Changing a minibinder against an ACT domain-containing protein

The target is an ACT domain-containing protein from Coriobacteriia.

Target sequence: MIDQITVFLENKRGRIASLCRTLGDANINMAALSVADTTEYGIVRIICSDTDAAIAALDAGGYRAVKTKVMAIAVPHHPGGAADLLEKLDDLDVDIEYFYCFSTTDDLAVLALKISDPASAAEASWAIEKAGFHVFDQDEIE

Starting binder sequence: SIAKRAIEIFQIMFEYAGEDDEDELYKALKDEGFTEDEINAILDIYKEFGDNLSEEAFEKAFKKLKKILQ

Computed backbone of the complex, before any changes:
């Protein structure tokens, strides 16, 4: 499991850019950024190597940020790679709240997945590693 | 806007997450200018969600806060 930073924002022009500027001024590099939008508010999901420093910078900039535990899993970067992982998770009866891709190379894609039940996430992490997928630790996030 | 105000209230509630300190939350809301009826409604939401910081909890709390704020 790794830390995701979650920020709830009003749907106002420039709020995401201002959030990114706040992190940039604090010398925080984001490994990933995903935006989920509703009609009334937005959710910004951030992965970086130093989660505590990022949260402190966001708080100083007027953003309330929280930590969310997610799985980061490498899948083969070819057609069906993500499907193979998702089918395995379905076989394990794992309920995925959401997921997004945050890194790609020629060979691999790294997915972040939010598992609804924390106990299921711990068991799933072990089973997924035994199935041959790489599950990332926080210290592997750069 | 109503969305901005609801997010601000949610942020105030987060400061007291895990503390079980309704008196300090009440004072903070009163200092923000909420009416007694509004504060009581917000405290009921706080009791339901407490230190639950999930996106699902936020969505449910947001819908309730929106009704309070009109």
């Amino acid at each position: 499991m790794i830390d995701q930073i979650t920020v709830f924002l009003e749907n106002k022009r420039g709020r995401i850019a201002s959030l990114c500027r706040t992190l940039g001024d604090a010398n925080i590099n984001m490994a990933a950024l995903s935006v989920a939008d509703t009609t009334e508010y937005g959710i910004v999901r951030i992965i970086c190597s130093d989660t505590d420093a990022a949260i402190a910078a966001l708080d100083a900039g007027g953003y309330r940020a929280v930590k969310t535990k997610v799985m980061a899993i490498a899948v083969p970067h070819h057609p069906g790679g993500a499907a193979d992982l998702l089918e395995k998770l379905d076989d394990l009866d794992v309920d995925i709240e959401y997921f997004y891709c945050f890194s790609t190379t020629d060979d691999l894609a790294v997915l972040a997945l939010k598992i609804s039940d924390p106990a299921s996430a711990a068991e799933a992490s072990w089973a997924i590693e035994k199935a041959g997928f790489h599950v990332f630790d926080q210290d592997e996030i750069e | 806007s109503i969305a901005k105000r609801a997010i601000e209230i949610f942020q105030i509630m987060f400061e007291y997450a895990g503390e079980d300190d309704e008196d300090e939350l009440y004072k903070a809301l009163k200092d923000e200018g909420f009416t007694e009826d509004e504060i009581n409604a917000i405290l009921d939401i706080y009791k339901e969600f407490g230190d639950n910081l999930s996106e699902e909890a936020f969505e449910k709390a947001f819908k309730k806060l929106k009704k309070i704020l009109q």

Nothing here is measured in a lab: the structures are computed, and each effect is judged from the predicted interface.

The first mutant makes three changes in helix 1 of the binder: K4S, I7V and Q11N. In the starting design, our first baseline, Lys4 rests on the target's Glu10, Ile7 on its Leu9 and Glu10, and Gln11 on its Arg64. The changes leave the design a stronger predicted binder, and it becomes the baseline.

Asn11 stays against Arg64 and adds a hydrogen bond to the backbone of target Phe8. Val7 keeps the isoleucine's partners, Ser4 only grazes Glu10, and the binder's Ala3 and Phe14 newly reach target Glu40 and Ala65, respectively. Shorter side chains may let the helix settle closer, though no single change can take the credit.

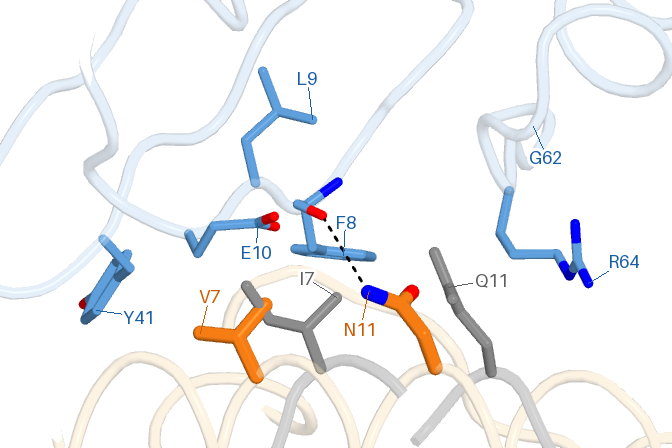
I7V and Q11N near target Phe8, Leu9, Glu10 and Arg64, with old side chains in gray, new ones in orange and target residues in blue. These views use one predicted model apiece and draw its polar contacts as dashes; only those that persist from model to model count as bonds in the text.

The next mutant combines N11W, E55Y and K66Y. Asn11 makes the backbone hydrogen bond just described. In helix 4, Glu55 lies against the target's Thr6, Phe8, Ile43 and Tyr98, with a hydrogen bond to Tyr98 and a salt bridge to Arg45, while Lys66 pairs with target Glu40. Bearing these substitutions, the binder is predicted to bind much less strongly. It has no reliable placement on the target, so new contacts cannot be read. Trading polar partners for bulky rings is a plausible cause.

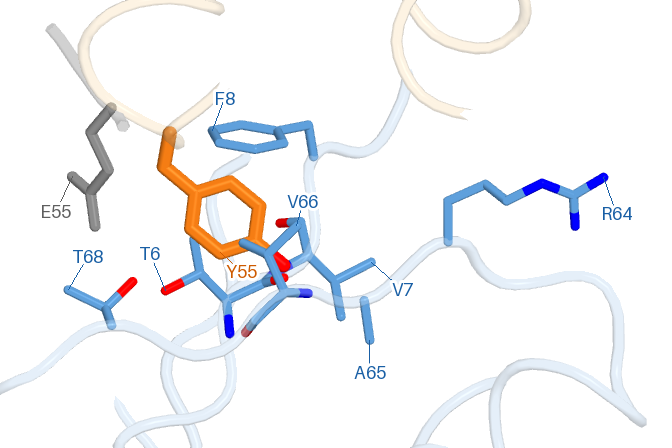
E55Y near target Thr6, Phe8 and Val66, with the mutant laid onto the baseline's pose.

Now consider F14R, E15K and D37K. Phe14 covers the target's Arg64, Ala65 and Val66, Glu15 forms a salt bridge with that arginine, and Asp37 in helix 3 has no lasting contact. The mutant's modelled grip is far looser than before, with no dependable pose. Placing positive charges beside Arg64 while removing a hydrophobic contact may be responsible.

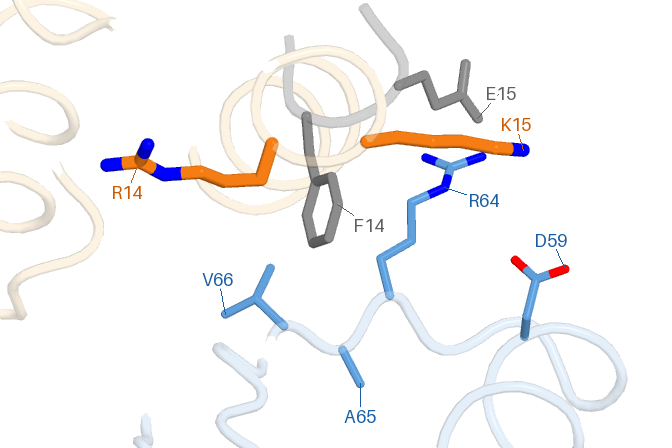
F14R and E15K near target Arg64, Ala65 and Val66.

A3R, F14W and F58V come together. Ala3 touches target Glu40, Phe14 covers the stretch from Arg64 to Val66, and Phe58 in helix 4 meets the target's Phe8 and Tyr41. Introduced into the baseline, the changes produce a large predicted loss in binding. The complex is too uncertain to inspect, but the larger residues could crowd the interface, and valine could leave a gap.

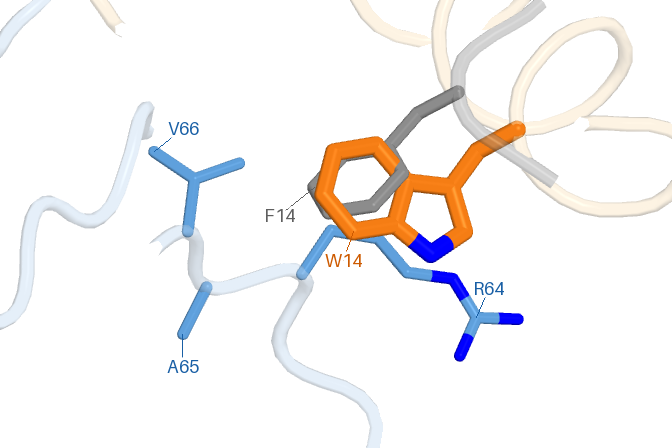
F14W beside target Arg64, Ala65 and Val66.

F10M alone replaces a helix 1 ring that sits against target Phe8. In terms of predicted binding, it is a step backward from the baseline. Met10 finds no stable contact, and its neighbors adjust: Ser4 gains a hydrogen bond to target Glu10, but Ala3 leaves Glu40 and Phe14 exchanges Arg64 for Phe8. A rigid ring probably seats the helix better than a flexible chain does.

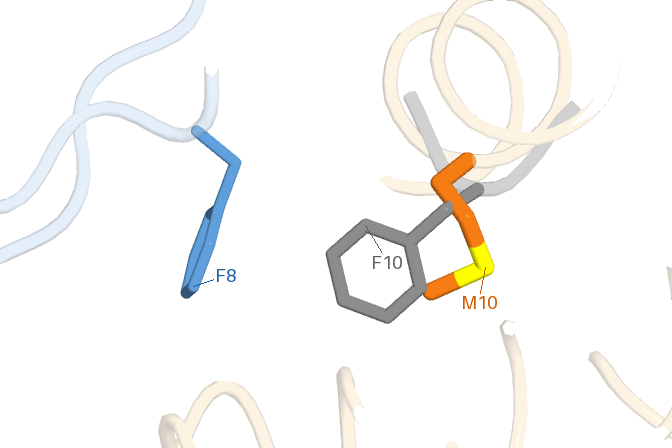
F10M beside target Phe8.

Another mutant carries S4R, E55L and F62E. Ser4 brushes target Glu10, Glu55 bonds to the target's Arg45 and Tyr98, and Phe62 in helix 4 lies on its Glu40 and Tyr41. Compared with the baseline, computed binding is judged far worse, and no trustworthy pose emerges. Leucine cannot make the polar bonds of Glu55, and Glu62 would face another acid, so either could contribute.

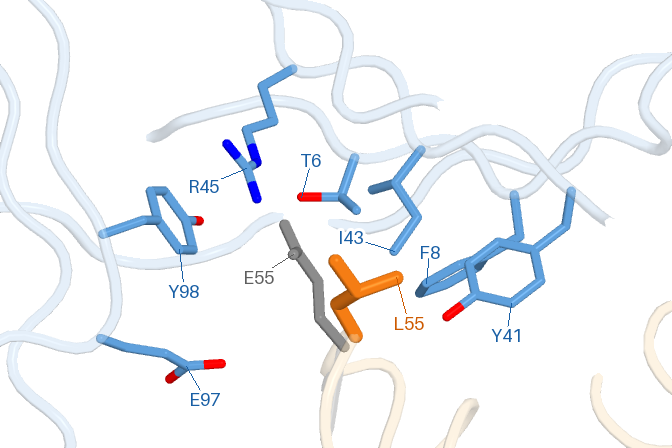
E55L near target Ile43, Arg45 and Tyr98, with the mutant laid onto the baseline's pose.

S4R next appears with F62K, again replacing the serine near target Glu10 and the ring on target Glu40 and Tyr41. The pair leaves the design a much weaker predicted binder, without a settled position. Putting positive charges near the target's acids is evidently not enough. The lost ring or the bulk of arginine may matter more, but this mutant cannot separate them.

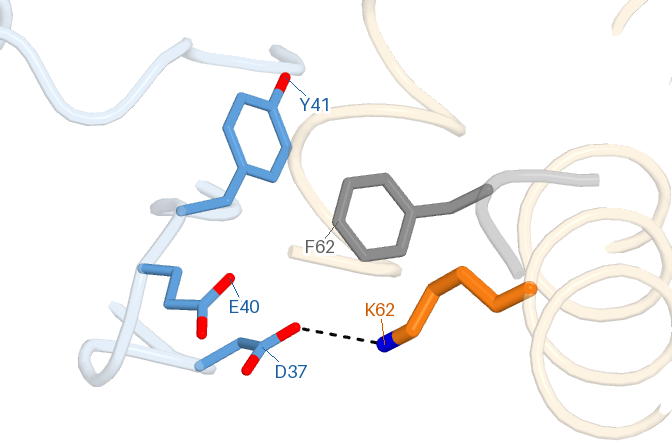
F62K near target Asp37, Glu40 and Tyr41.

F10M is now paired with E55Y, altering the ring on target Phe8 and the glutamate held by target Arg45 and Tyr98. Bearing both, the binder is expected to bind less strongly. Its pose shifts, with Met10 touching the target's Phe8 and Tyr41 and Tyr55 touching only Ile43. Losing the salt bridge and hydrogen bond may hurt, but F10M is unfavorable alone, so the tyrosine's share is unclear.

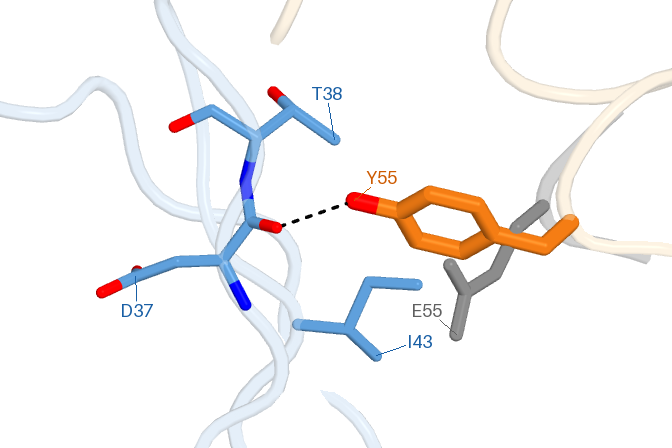
E55Y near target Asp37, Thr38 and Ile43, with the old binder laid onto the new pose.

Take F14I with E56K. Phe14 lies over the target's Arg64, Ala65 and Val66, while Glu56 in helix 4 just reaches its Glu97. This mutant's predicted grip is far tighter than before, and it becomes the baseline.

Ile14 contacts target Phe8, Arg64 and Val66, and Lys56 settles against Glu97. The binder's Glu55 draws away from Thr6 and Phe8 but keeps its polar bonds. A compact, branched hydrophobe may fit between Phe8 and Val66 better than a ring, and lysine should suit an acidic neighbor better than glutamate does. Either change, or both, could explain the gain.

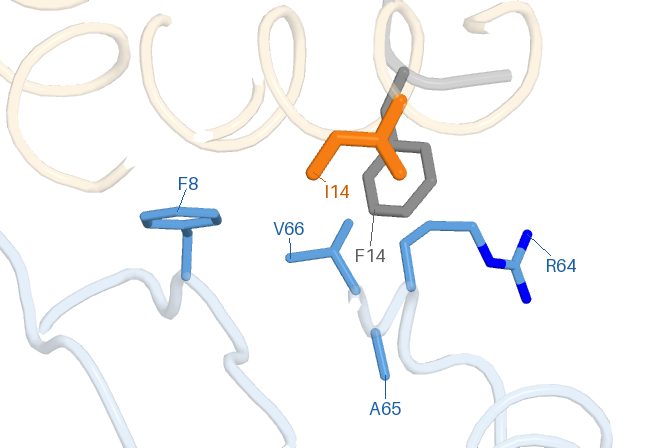
F14I among target Phe8, Arg64, Ala65 and Val66.

F58Y and F62N alter neighboring rings on helix 4. Phe58 now touches the target's Phe8, Tyr41 and Ile43, and Phe62 its Glu40 and Tyr41. Introduced into the baseline, they produce a large loss in computed binding, and the pose becomes uncertain. A hydroxyl may be unwelcome in the hydrophobic patch, and asparagine may be too small to cover Tyr41.

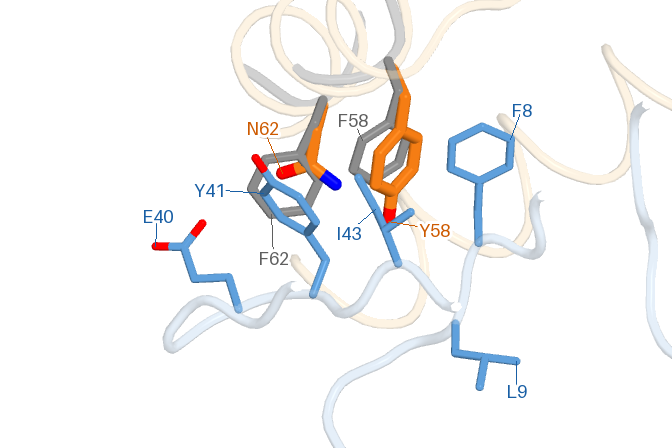
F58Y and F62N near target Phe8, Glu40, Tyr41 and Ile43.

N52D changes a binder loop residue that has no regular contact with the target. For predicted binding, it is neither a gain nor a loss, and the baseline stands. Asp52 also stays clear of the target, which probably explains why the added charge goes unnoticed.

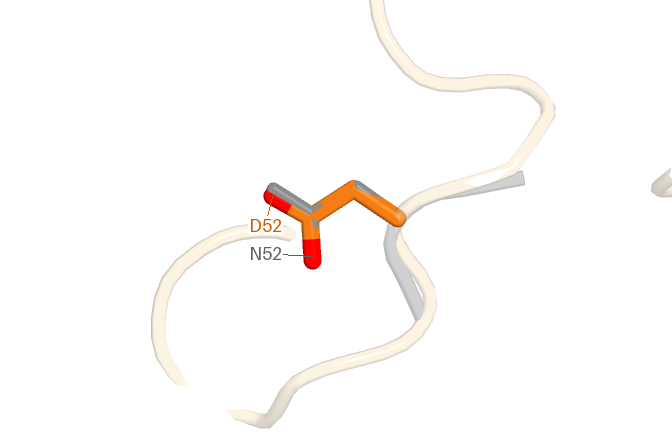
N52D, with no target residue close enough to be drawn.

F58L puts leucine in place of the ring that meets target Phe8, Tyr41 and Ile43. Set against the baseline, its modelled binding is judged far worse. Leu58 still touches Phe8 and Tyr41 but misses Ile43. The binder's Leu53, Glu55 and Lys56 also lose their packing against Val66, Tyr98 and Glu97, respectively. Hydrophobic character alone seems insufficient here: the size and shape of phenylalanine may position this whole side of the binder.

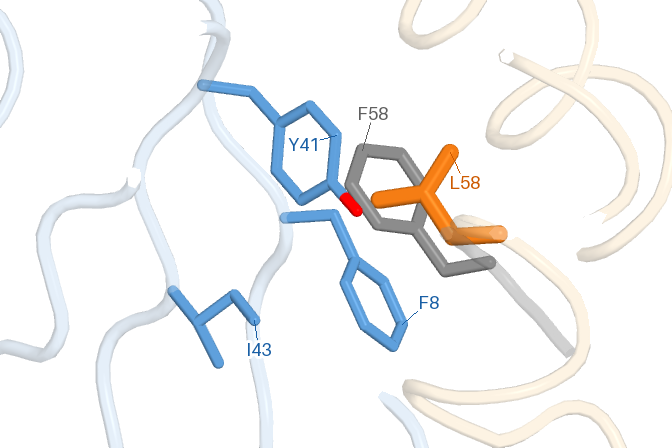
F58L beside target Phe8, Tyr41 and Ile43.

The next mutant combines E36D, A41K and F62H. The binder's Glu36 and Ala41, in helix 3, have no consistent target partners, while Phe62 lies on target Glu40 and Tyr41. The changes leave an equally good predicted binder and are not carried forward. His62 keeps the same partners as phenylalanine. Since the mutants with glutamate, lysine or asparagine here all fare badly, a flat ring may be what counts, although each of those includes other changes.

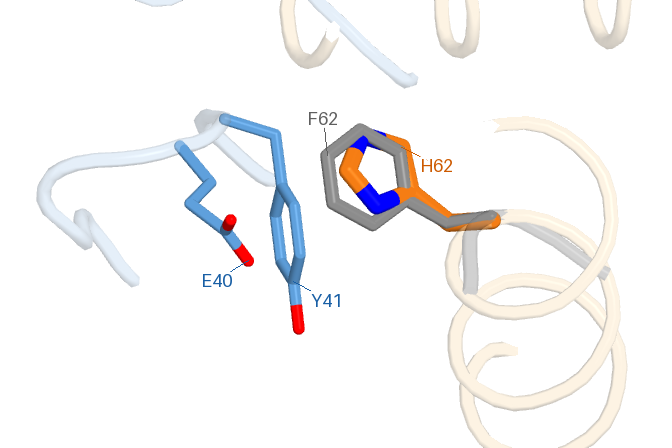
F62H beside target Glu40 and Tyr41.

V7A trims the helix 1 valine that rests on the target's Leu9 and Glu10. With this substitution, the binder is predicted to bind far less strongly. Ala7 retains Glu10 but loses Leu9, and Ser4 slips off Glu10. A new salt bridge from binder Glu8 to target Lys12 does not make up the difference. Isoleucine and valine both reach Leu9, so alanine is probably too short for an important hydrophobic contact.

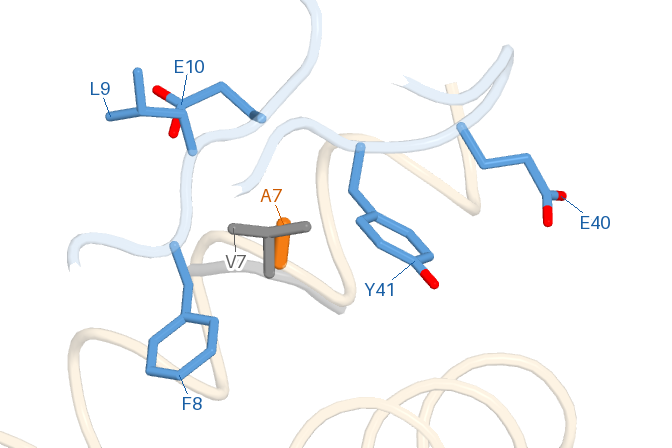
V7A near target Phe8, Leu9 and Glu10.

D44K reverses a charge on helix 3, where Asp44 has no persistent target contact. The mutant's computed grip is no tighter or looser than before, so the baseline is kept. Lys44 finds no partner either, suggesting that this position lies outside the binding surface.

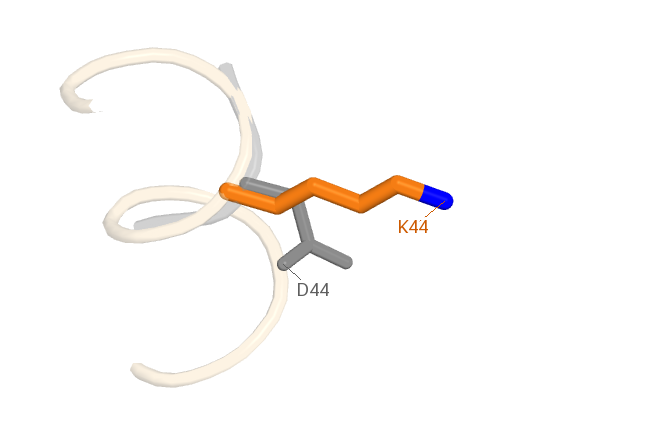
D44K, with no target residue near enough to show.

E55W replaces the glutamate that touches target Ile43, pairs with Arg45 and hydrogen bonds to Tyr98. Introduced into the baseline, it produces a large predicted loss in binding, with no credible pose. Here position 55 is changed in isolation. The missing carboxylate is a likely cause, consistent with the tyrosine and leucine mutants, though the bulk of tryptophan may add to the damage.

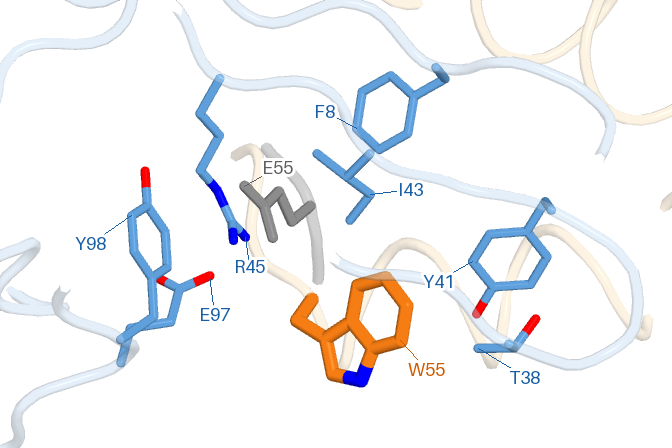
E55W near target Ile43, Arg45, Glu97 and Tyr98.

E15K, this time alone, reverses the charge that forms a salt bridge with target Arg64. In terms of expected binding, it is neither a gain nor a loss, and it is not kept. Lys15 still lies against Arg64 despite their like charges. This salt bridge apparently contributes little, perhaps because water screens it. The result also suggests that E15K by itself does not explain the earlier loss alongside F14R and D37K.

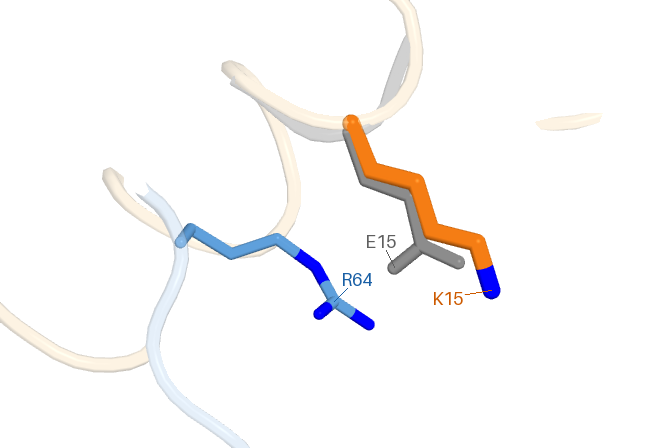
E15K beside target Arg64.

L53F changes the binder loop leucine that leans on target Val66. Weighed against the baseline, its predicted binding is judged better, and it becomes the new baseline. Phe53 rests on the same valine. The broader ring may cover it more fully, but the contacts alone do not explain the gain.

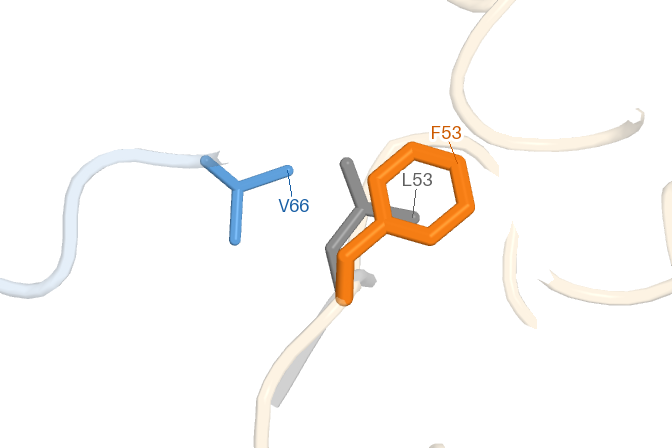
L53F beside target Val66.

The best design overall carries K4S, I7V, Q11N, F14I, L53F and E56K. It is predicted to bind far better than the starting design, and its interface is modelled with confidence.

Final binder sequence: SIASRAVEIFNIMIEYAGEDDEDELYKALKDEGFTEDEINAILDIYKEFGDNFSEKAFEKAFKKLKKILQ

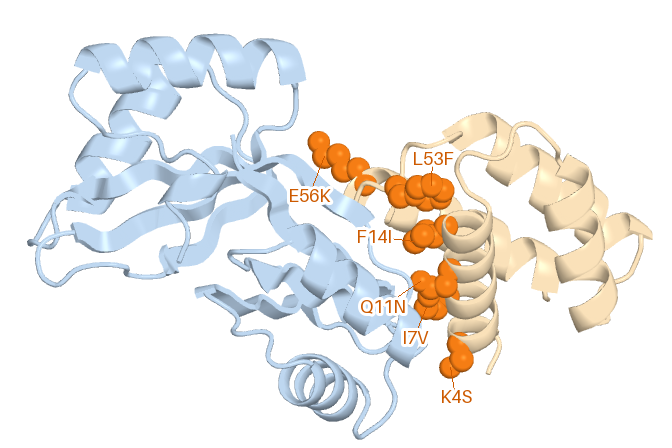
The whole final complex, with the target in pale blue, the binder in pale orange and side chains that differ from the start as orange spheres.

The predictions favor a binder that surrounds the target's Phe8 and its neighbors with closely fitted hydrophobic side chains. On helix 1, that means valine at position 7 to reach target Leu9, and phenylalanine at 10 against Phe8. Elsewhere it means phenylalanine at 53 over target Val66, phenylalanine at 58 across Phe8, Tyr41 and Ile43, and a ring at 62, either phenylalanine or histidine, on Glu40 and Tyr41.

Among polar residues, the best supported is the binder's Glu55, facing target Arg45 and Tyr98. Ser4 by target Glu10, Asn11 at the Phe8 backbone and Lys56 by target Glu97 and Ser116 are favored only as parts of combined changes, as is the hydrophobic Ile14. Lys66 keeps its salt bridge to target Glu40 but is never tested alone.

The predictions argue against shrinking binder position 7 to alanine, giving up the rings at 10 or 58, or replacing Glu55 with a hydrophobic or aromatic residue. Charged residues at 14 and 62 also look risky, while changes of charge at 15, 44 and 52 make little predicted difference.